Tuning a nanobody against a STAS/SEC14 domain-containing protein

The target is a STAS/SEC14 domain-containing protein from Myxococcales, or possibly one domain of it, and the binder is a 119-residue nanobody. All structures and binding effects described here are computed predictions, not experimental measurements.

Target sequence: MTLWYFPGERIVRHEMHQYPGRETLEQVLMCGLELMREKGATKWLSDDRAGGALPRSHHEWGQNIWAPQAIAAGWRYWALLPPAEAIGNANMNRLVEVYAAKGVTAQIFREVGSAYRWLCQADAPAQKRSVRSG

Starting nanobody: QVQLVESGGGLVQAGGSLRLSCAASGYTSSIYVVGWYRQAPGKERELVAGIFLKTGNTYYADSVKGRFTISRDNAKNTVYLQMNSLKPEDTAVYYCAAVLDIRSFELYWGQGTQVTVSS

Co-folded model of the target and the binder:
Amino acid sequence: MTLWYFPGERIVRHEMHQYPGRETLEQVLMCGLELMREKGATKWLSDDRAGGALPRSHHEWGQNIWAPQAIAAGWRYWALLPPAEAIGNANMNRLVEVYAAKGVTAQIFREVGSAYRWLCQADAPAQKRSVRSG
Amino acid sequence: QVQLVESGGGLVQAGGSLRLSCAASGYTSSIYVVGWYRQAPGKERELVAGIFLKTGNTYYADSVKGRFTISRDNAKNTVYLQMNSLKPEDTAVYYCAAVLDIRSFELYWGQGTQVTVSS
């Protein structure tokens, strides 16, 4: 896995090259959370395309352990690139709704460039965002 | 290279306390984070707590919040896990692990220490 910080956009990104095992994944995500705190970032890009289907226990850990701490640290925007077999899955739509209820605006993407552009625009000034249709 | 040695495990009755130590040696100045993990029989290894050595920021699993405290003594290259109000469900082998460089994310593991909580 690779962890990136983009200082101009204040984005933390993780990228799976393969599923690294639960312990490594959790530690990477906690390190990214520390970067988020240190840098005052609110935007996370999850690039899980090469990771395959994640264990159910990882999703439970993410919701119960990682997410509350990330939200407390200021996490607001989430761009997710899931593995191809997960795209269009009803579970992905439910995931977006679960995190919206927690105050995290989430969206699913197929391409990193689109995810990046969306994150760059996510915290545009309230006036610009309020005049947008949709 | 870094080596980690856990100590402080043992048998304790429910409601009791133990303090685990994770002593680091070798190239310790580059350790970014130390985490405690545990593995109960028949279960997956799970994160318990972690501490970032530069900032002192900590994190905990929900199951241990309010009962366990992770701390550090950078002068001794040692991380501690204070475990209070122990429950039988806390019975596991406890491991410390370190990340030296956030770019590599390779975990350097200790050998583990057994904690057994009797009812």

Residues are numbered sequentially along each chain, without an antibody numbering scheme. The starting design sits mainly against a target helix running from about Arg22 to Glu38. Binder framework residues Tyr37, Arg45 and Trp109 gather around the target's Glu23, while binder Glu44 forms a salt bridge with target Arg22. CDR2 lies farther along the helix, reaching the target's Gln27, Met30, Cys31 and Glu34. CDR1 meets target Gln27 and Cys31, and CDR3 spans the helix and the nearby strand residue Leu3.

Every swap is in the binder. Each mutant is built on, and compared with, the current lead, which at first is the starting design.

Mutant 1. Asn57Tyr + Ile102Phe puts aromatic rings in two loops. In CDR2, Asn57 rests against the target's Glu34 and hydrogen-bonds to it, while Ile102 in CDR3 only grazes target Leu3 and Leu35. Predicted affinity after these swaps falls far below that of the current lead. No reliable binding pose emerges, so there are no new contacts to read. Tyrosine may be too long to reproduce the asparagine's bond, or phenylalanine too bulky for its spot.

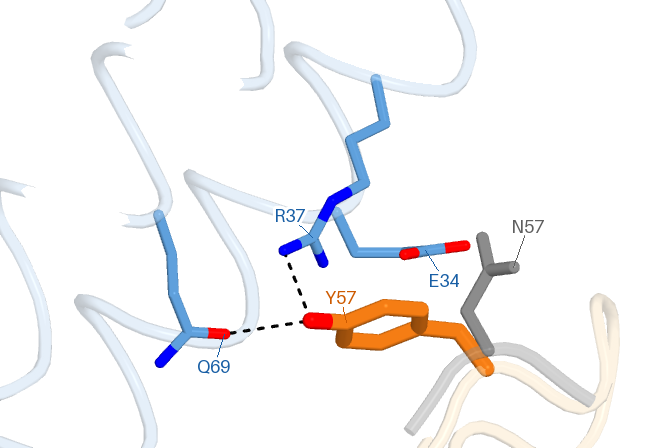
Asn57Tyr near target Glu34, Arg37 and Gln69, with the old side chain in gray, the new one in orange and target residues in blue. Throughout, dashed lines are the polar contacts of just the one model drawn; the discussion ignores those that don't recur across predictions.

Mutant 2. Tyr32Asp + Leu107Asn changes a CDR1 ring that lies against target Cys31 and a CDR3 side chain that covers target Glu23, Thr24 and Gln27. When the pair is introduced, modelled binding declines sharply, and the nanobody cannot be placed with confidence. Both swaps trade a largely nonpolar surface for a small polar group. Such groups are costly to strip of water, which could explain the loss at either site.

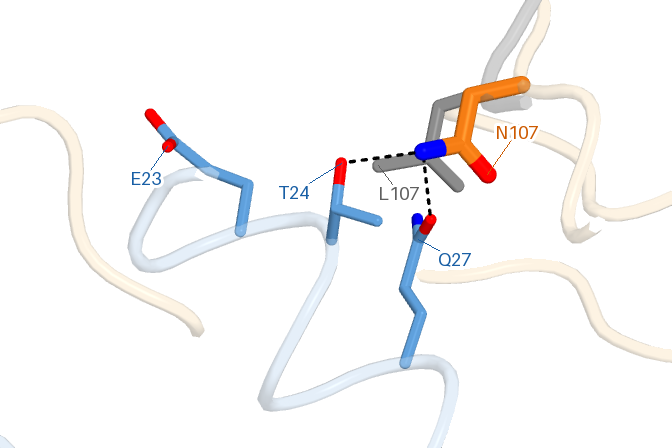
Leu107Asn beside target Glu23, Thr24 and Gln27.

Mutant 3. Phe52Leu + Tyr59Leu replaces two CDR2 rings. Phe52 lies across the target's Met30, Cys31 and Glu34, and Tyr59 leans on Met30 while hydrogen-bonding to Gln27. The computed call is much worse, with no dependable pose. Leucine is hydrophobic but has neither a flat face nor a hydroxyl, so greasiness alone seems insufficient for at least one of these positions.

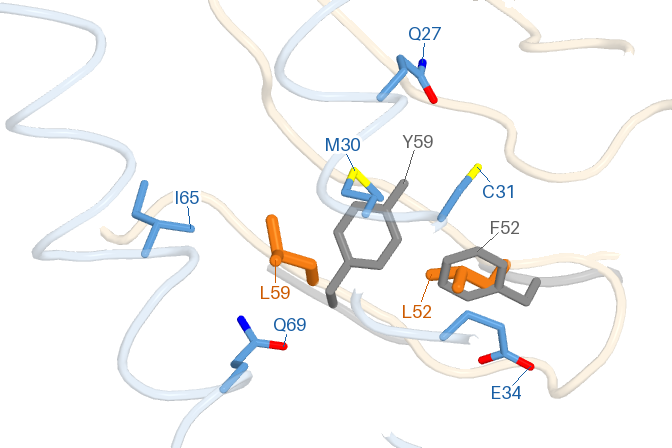
Phe52Leu and Tyr59Leu with target Gln27, Met30, Cys31, Glu34, Ile65 and Gln69.

Mutant 4. Phe52Glu + Asn57Ser alters two residues that contact the target's Glu34, the ring by packing and the amide also by a hydrogen bond. With these swaps, the binder is expected to bind far less tightly. Its position on the target becomes uncertain. Glutamate would bring a negative charge toward an acidic residue and a nonpolar patch, and serine may be too short to stand in for asparagine.

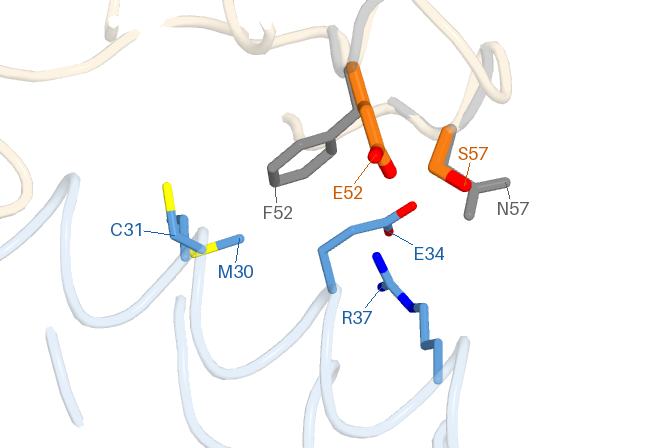
Phe52Glu and Asn57Ser, laid onto the earlier design's pose, with target Met30, Cys31, Glu34 and Arg37.

Mutant 5. Phe52Asn + Ile102His changes the ring over target Met30, Cys31 and Glu34, along with the isoleucine at the fringe of target Leu3 and Leu35. Carrying both, the binder forms a predicted interaction much weaker than that of the current lead. No convincing complex results. A small amide probably covers the sulfur-containing side chains poorly, though histidine also brings polarity toward the two leucines.

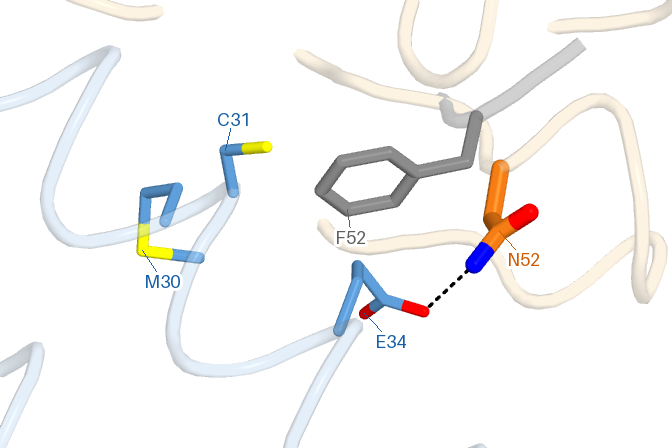
Phe52Asn facing target Met30, Cys31 and Glu34.

Mutant 6. Phe52His + Tyr59Trp exchanges one ring for another at both CDR2 positions, where the originals share the target's Met30 and Tyr59 bonds to its Gln27. Predicted affinity ends up far below that of the current lead, and the docking is unresolved. Aromatic character alone is evidently not enough. Histidine is smaller and more polar than phenylalanine, while tryptophan is bulkier than tyrosine and lacks its hydroxyl.

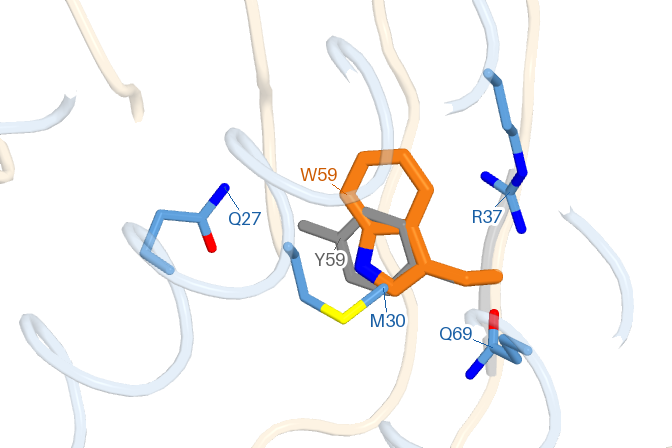
Tyr59Trp, laid onto the earlier design's pose, with target Gln27, Met30, Arg37 and Gln69.

Mutant 7. Thr58Asp + Tyr59Val changes neighbors in CDR2. Thr58 just brushes the target's Gln69, whereas Tyr59 engages Gln27 and Met30. Once these swaps are in, computed binding drops steeply and no trustworthy pose remains. Valine can supply neither the tyrosine's reach nor its hydrogen bond. Losing that bond would fit the leucine and tryptophan results too, although each came with a second swap.

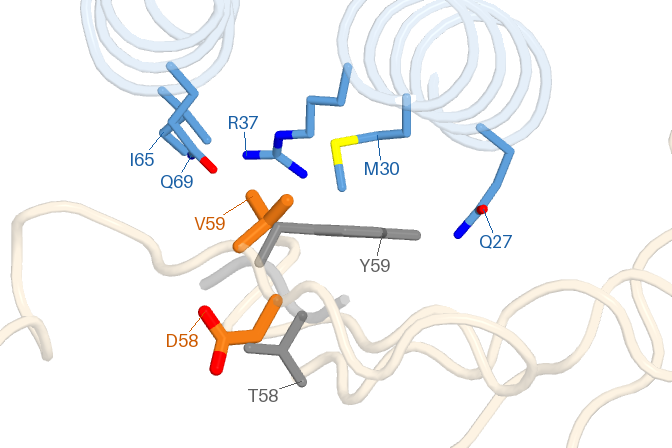
Tyr59Val and Thr58Asp with target Gln27, Met30, Arg37, Ile65 and Gln69.

Mutant 8. Gly35Ser + Arg103His changes a CDR1 glycine with no consistent target contact and a CDR3 arginine that only skims the target's Met1. The predicted call is better, and this mutant becomes the current lead. Ser35 now hydrogen-bonds to target Gln27, joining binder Tyr37 and Tyr59 around that amide, while His103 makes no lasting contact. A small hydroxyl filling unused space is a plausible source of the gain, but removing the arginine may also help.

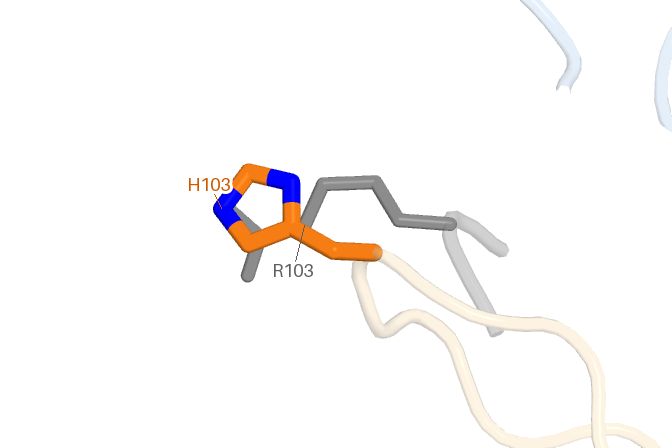
Arg103His, with no target residue close enough to be drawn.

Mutant 9. Val33Lys + Thr55Ser touches CDR1 and CDR2. In the current lead, Val33 makes only slight contact with target Gln27 and Cys31, and Thr55 bonds to target Glu34 while resting against Glu38. The binder is now expected to bind less tightly, so neither swap is kept. Lys33 lies against Cys31, and Ser55 retains the Glu34 bond but loses Glu38. Binder Tyr37 gains packing with target Gln27, while binder Leu107 slips off target Glu23. A long, charged side chain beside the cysteine may fit awkwardly and nudge the interface.

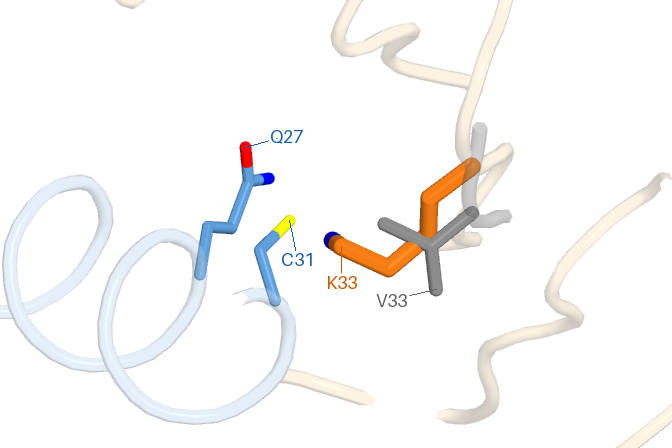
Val33Lys next to target Gln27 and Cys31.

Mutant 10. Asn57Ser + Phe105Leu shortens a hydrogen-bond partner of the target's Glu34 and replaces a CDR3 ring that sits against target Leu3, Val28 and Cys31. Carrying this pair, the binder has a far weaker modelled interaction than the current lead. No well-defined pose is found. Asn57Ser also appears in mutant 4, which casts suspicion on it, but the leucine's share cannot be separated out.

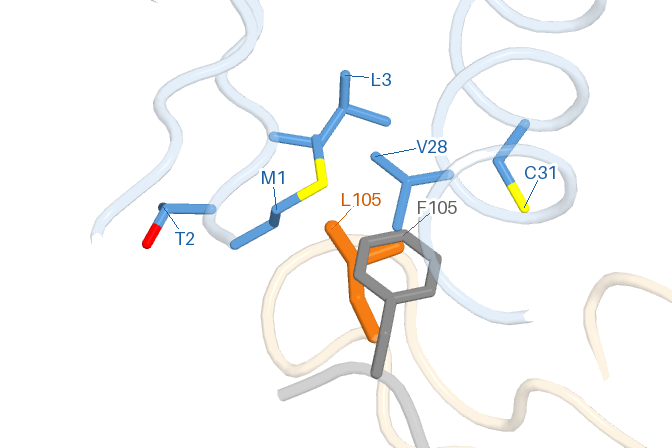
Phe105Leu among target Met1, Thr2, Leu3, Val28 and Cys31.

Mutant 11. Val33Ala + Lys54Arg trims the valine that grazes target Gln27 and Cys31 and changes a CDR2 lysine that scarcely reaches target Glu38. Predicted affinity rises far above that of the current lead, and both swaps are carried forward. Arg54 forms a salt bridge with Glu38, while Ala33 keeps only a light touch on Cys31. Arginine's broad guanidinium group pairs well with a carboxylate and likely contributes. Alanine may also ease crowding, which would fit the result with lysine at position 33.

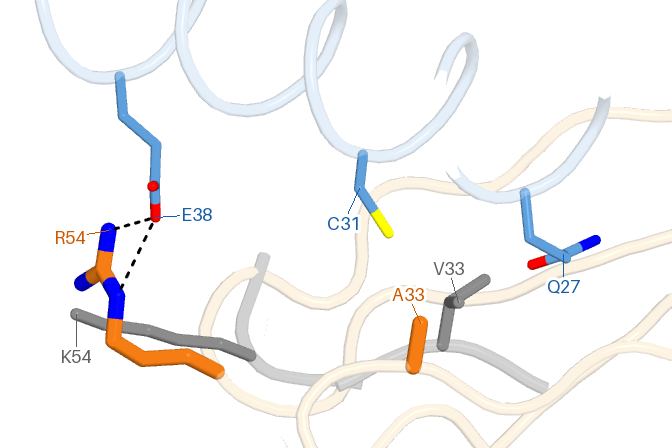
Val33Ala and Lys54Arg with target Gln27, Cys31 and Glu38.

Mutant 12. Phe105Met + Leu107Ile makes two conservative CDR3 changes. Phe105 now contacts target Leu3, Gln27, Val28 and Cys31, and its backbone bonds to that of target Met1. Leu107 covers target Glu23, Thr24 and Gln27. When these swaps are introduced, predicted binding declines, and the current lead stays. Met105 keeps the packing but not the backbone bond, and Ile107 loses Glu23. Binder His103 gains a backbone hydrogen bond with target Leu3, while binder Thr55 stops packing against Glu34. Isoleucine branches closer to the backbone than leucine and may cover this stretch of helix less well.

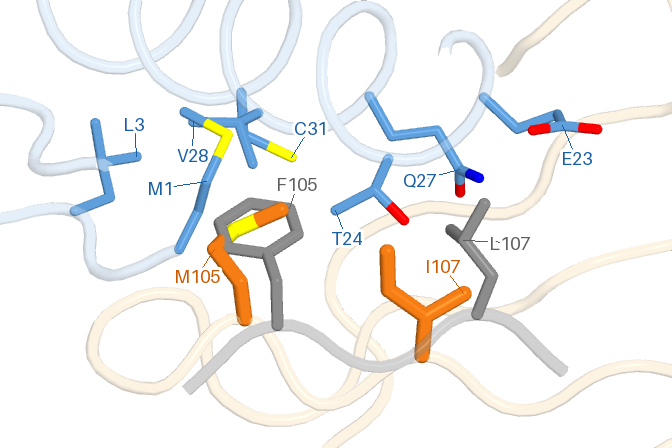
Phe105Met and Leu107Ile with target Met1, Leu3, Glu23, Thr24, Gln27, Val28 and Cys31.

Mutant 13. Thr55Ser + Phe105Gly removes a methyl group from the residue touching target Glu34 and Glu38, and the whole side chain that meets target Leu3, Gln27, Val28 and Cys31. The computed call is better, making this the current lead. Ser55 keeps its bond to Glu34, and Gly105 merely brushes target Thr24 and Val28. Binder Tyr32 gains packing with Glu34 and a hydrogen bond to Glu38, and binder His103 bonds backbone to backbone with Leu3. Binder Tyr37 loses a bond to the target's Glu23 backbone, and binder Asn57 no longer packs against Glu34. The smaller residues may let the loops settle differently. The His103 bond cannot be the whole explanation, since mutant 12 has it too.

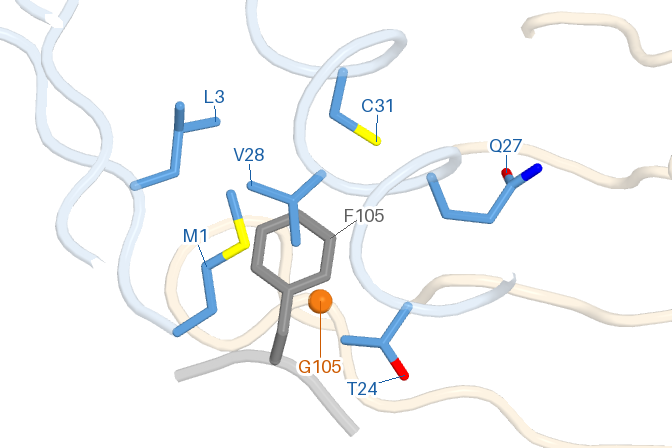
Phe105Gly with target Met1, Leu3, Thr24, Gln27, Val28 and Cys31.

Mutant 14. Ser55Asp + Gly105Ser revisits both positions, where serine bonds to target Glu34 and glycine sits lightly by target Thr24 and Val28. With these swaps, the binder is expected to bind much less tightly, and no credible pose survives. Aspartate would replace a hydrogen-bond donor with a negative charge facing Glu34, a likely source of repulsion. The CDR3 loop may also rely on glycine's flexibility in its present arrangement.

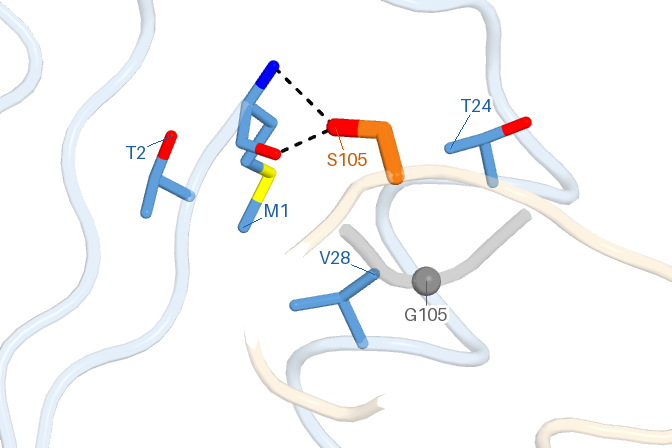
Gly105Ser near target Met1, Thr2, Thr24 and Val28.

Mutant 15. Asn57Asp + Ile102Met changes the amide bonded to target Glu34 and an isoleucine that now rests against target Cys31 and Leu35. Carrying both, the binder forms a predicted interaction far weaker than that of the current lead. Met102 preserves the isoleucine's contacts, but Asp57 loses the hydrogen bond and puts a like charge beside Glu34. Binder Tyr32 lets go of target Glu34 and Glu38, and binder Tyr37 loses a bond to target Glu26. Charge repulsion is the likeliest cause, and the lost bond may be a thread shared with the tyrosine and serine swaps at position 57.

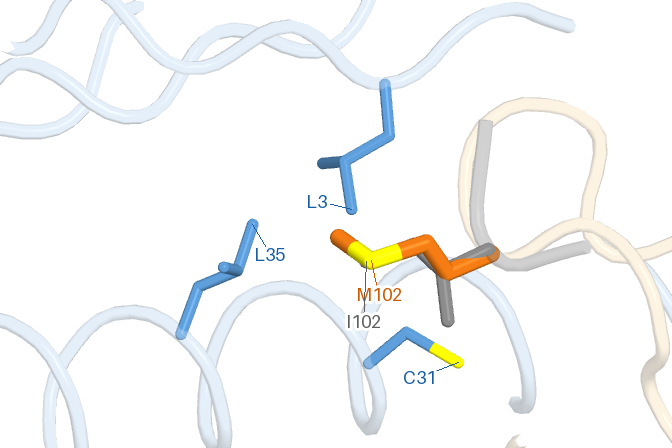
Ile102Met with target Leu3, Cys31 and Leu35.

The best design overall is mutant 13, which carries Val33Ala + Gly35Ser + Lys54Arg + Thr55Ser + Arg103His + Phe105Gly. It is predicted to bind far better than the starting design, with a confidently modelled interface.

Final nanobody: QVQLVESGGGLVQAGGSLRLSCAASGYTSSIYAVSWYRQAPGKERELVAGIFLRSGNTYYADSVKGRFTISRDNAKNTVYLQMNSLKPEDTAVYYCAAVLDIHSGELYWGQGTQVTVSS

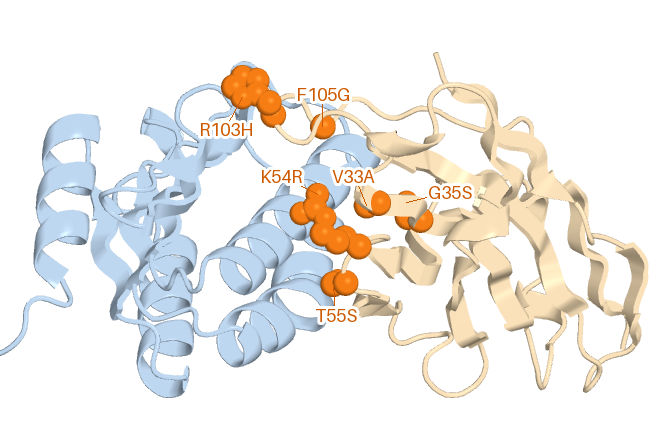
The whole final complex, with the target in pale blue, the binder in pale orange and the side chains that differ from the start as orange spheres.

What this target wants must be inferred with care, because the swaps all come in pairs. The predictions favor neutral hydrogen-bond partners along its helix: binder Ser35, Tyr37 and Tyr59 around target Gln27, and binder Ser55 and Asn57 at target Glu34. Target Glu38 takes a hydrogen bond from binder Tyr32. Arginine at binder position 54 also looks favorable there, although its salt bridge is not among the final model's main contacts.

Over target Met30, Cys31 and Leu35, the predictions favor nonpolar cover from binder Phe52, Tyr59, Tyr32, Val99 and Ile102. Near the start of the helix they retain binder Leu107 and Trp109 against target Glu23, and the untested salt bridge from binder Glu44 to target Arg22. Small residues suit binder positions 33 and 105, and binder His103 meets the backbone of the target's Leu3 strand.

The changes to avoid, by these predictions, are acidic side chains facing target Glu34, a long charged residue at binder position 33, small polar replacements for the nonpolar contacts at binder positions 32 and 107, and substitutions of binder Phe52, Asn57 or Tyr59, where every mutant tried fares far worse.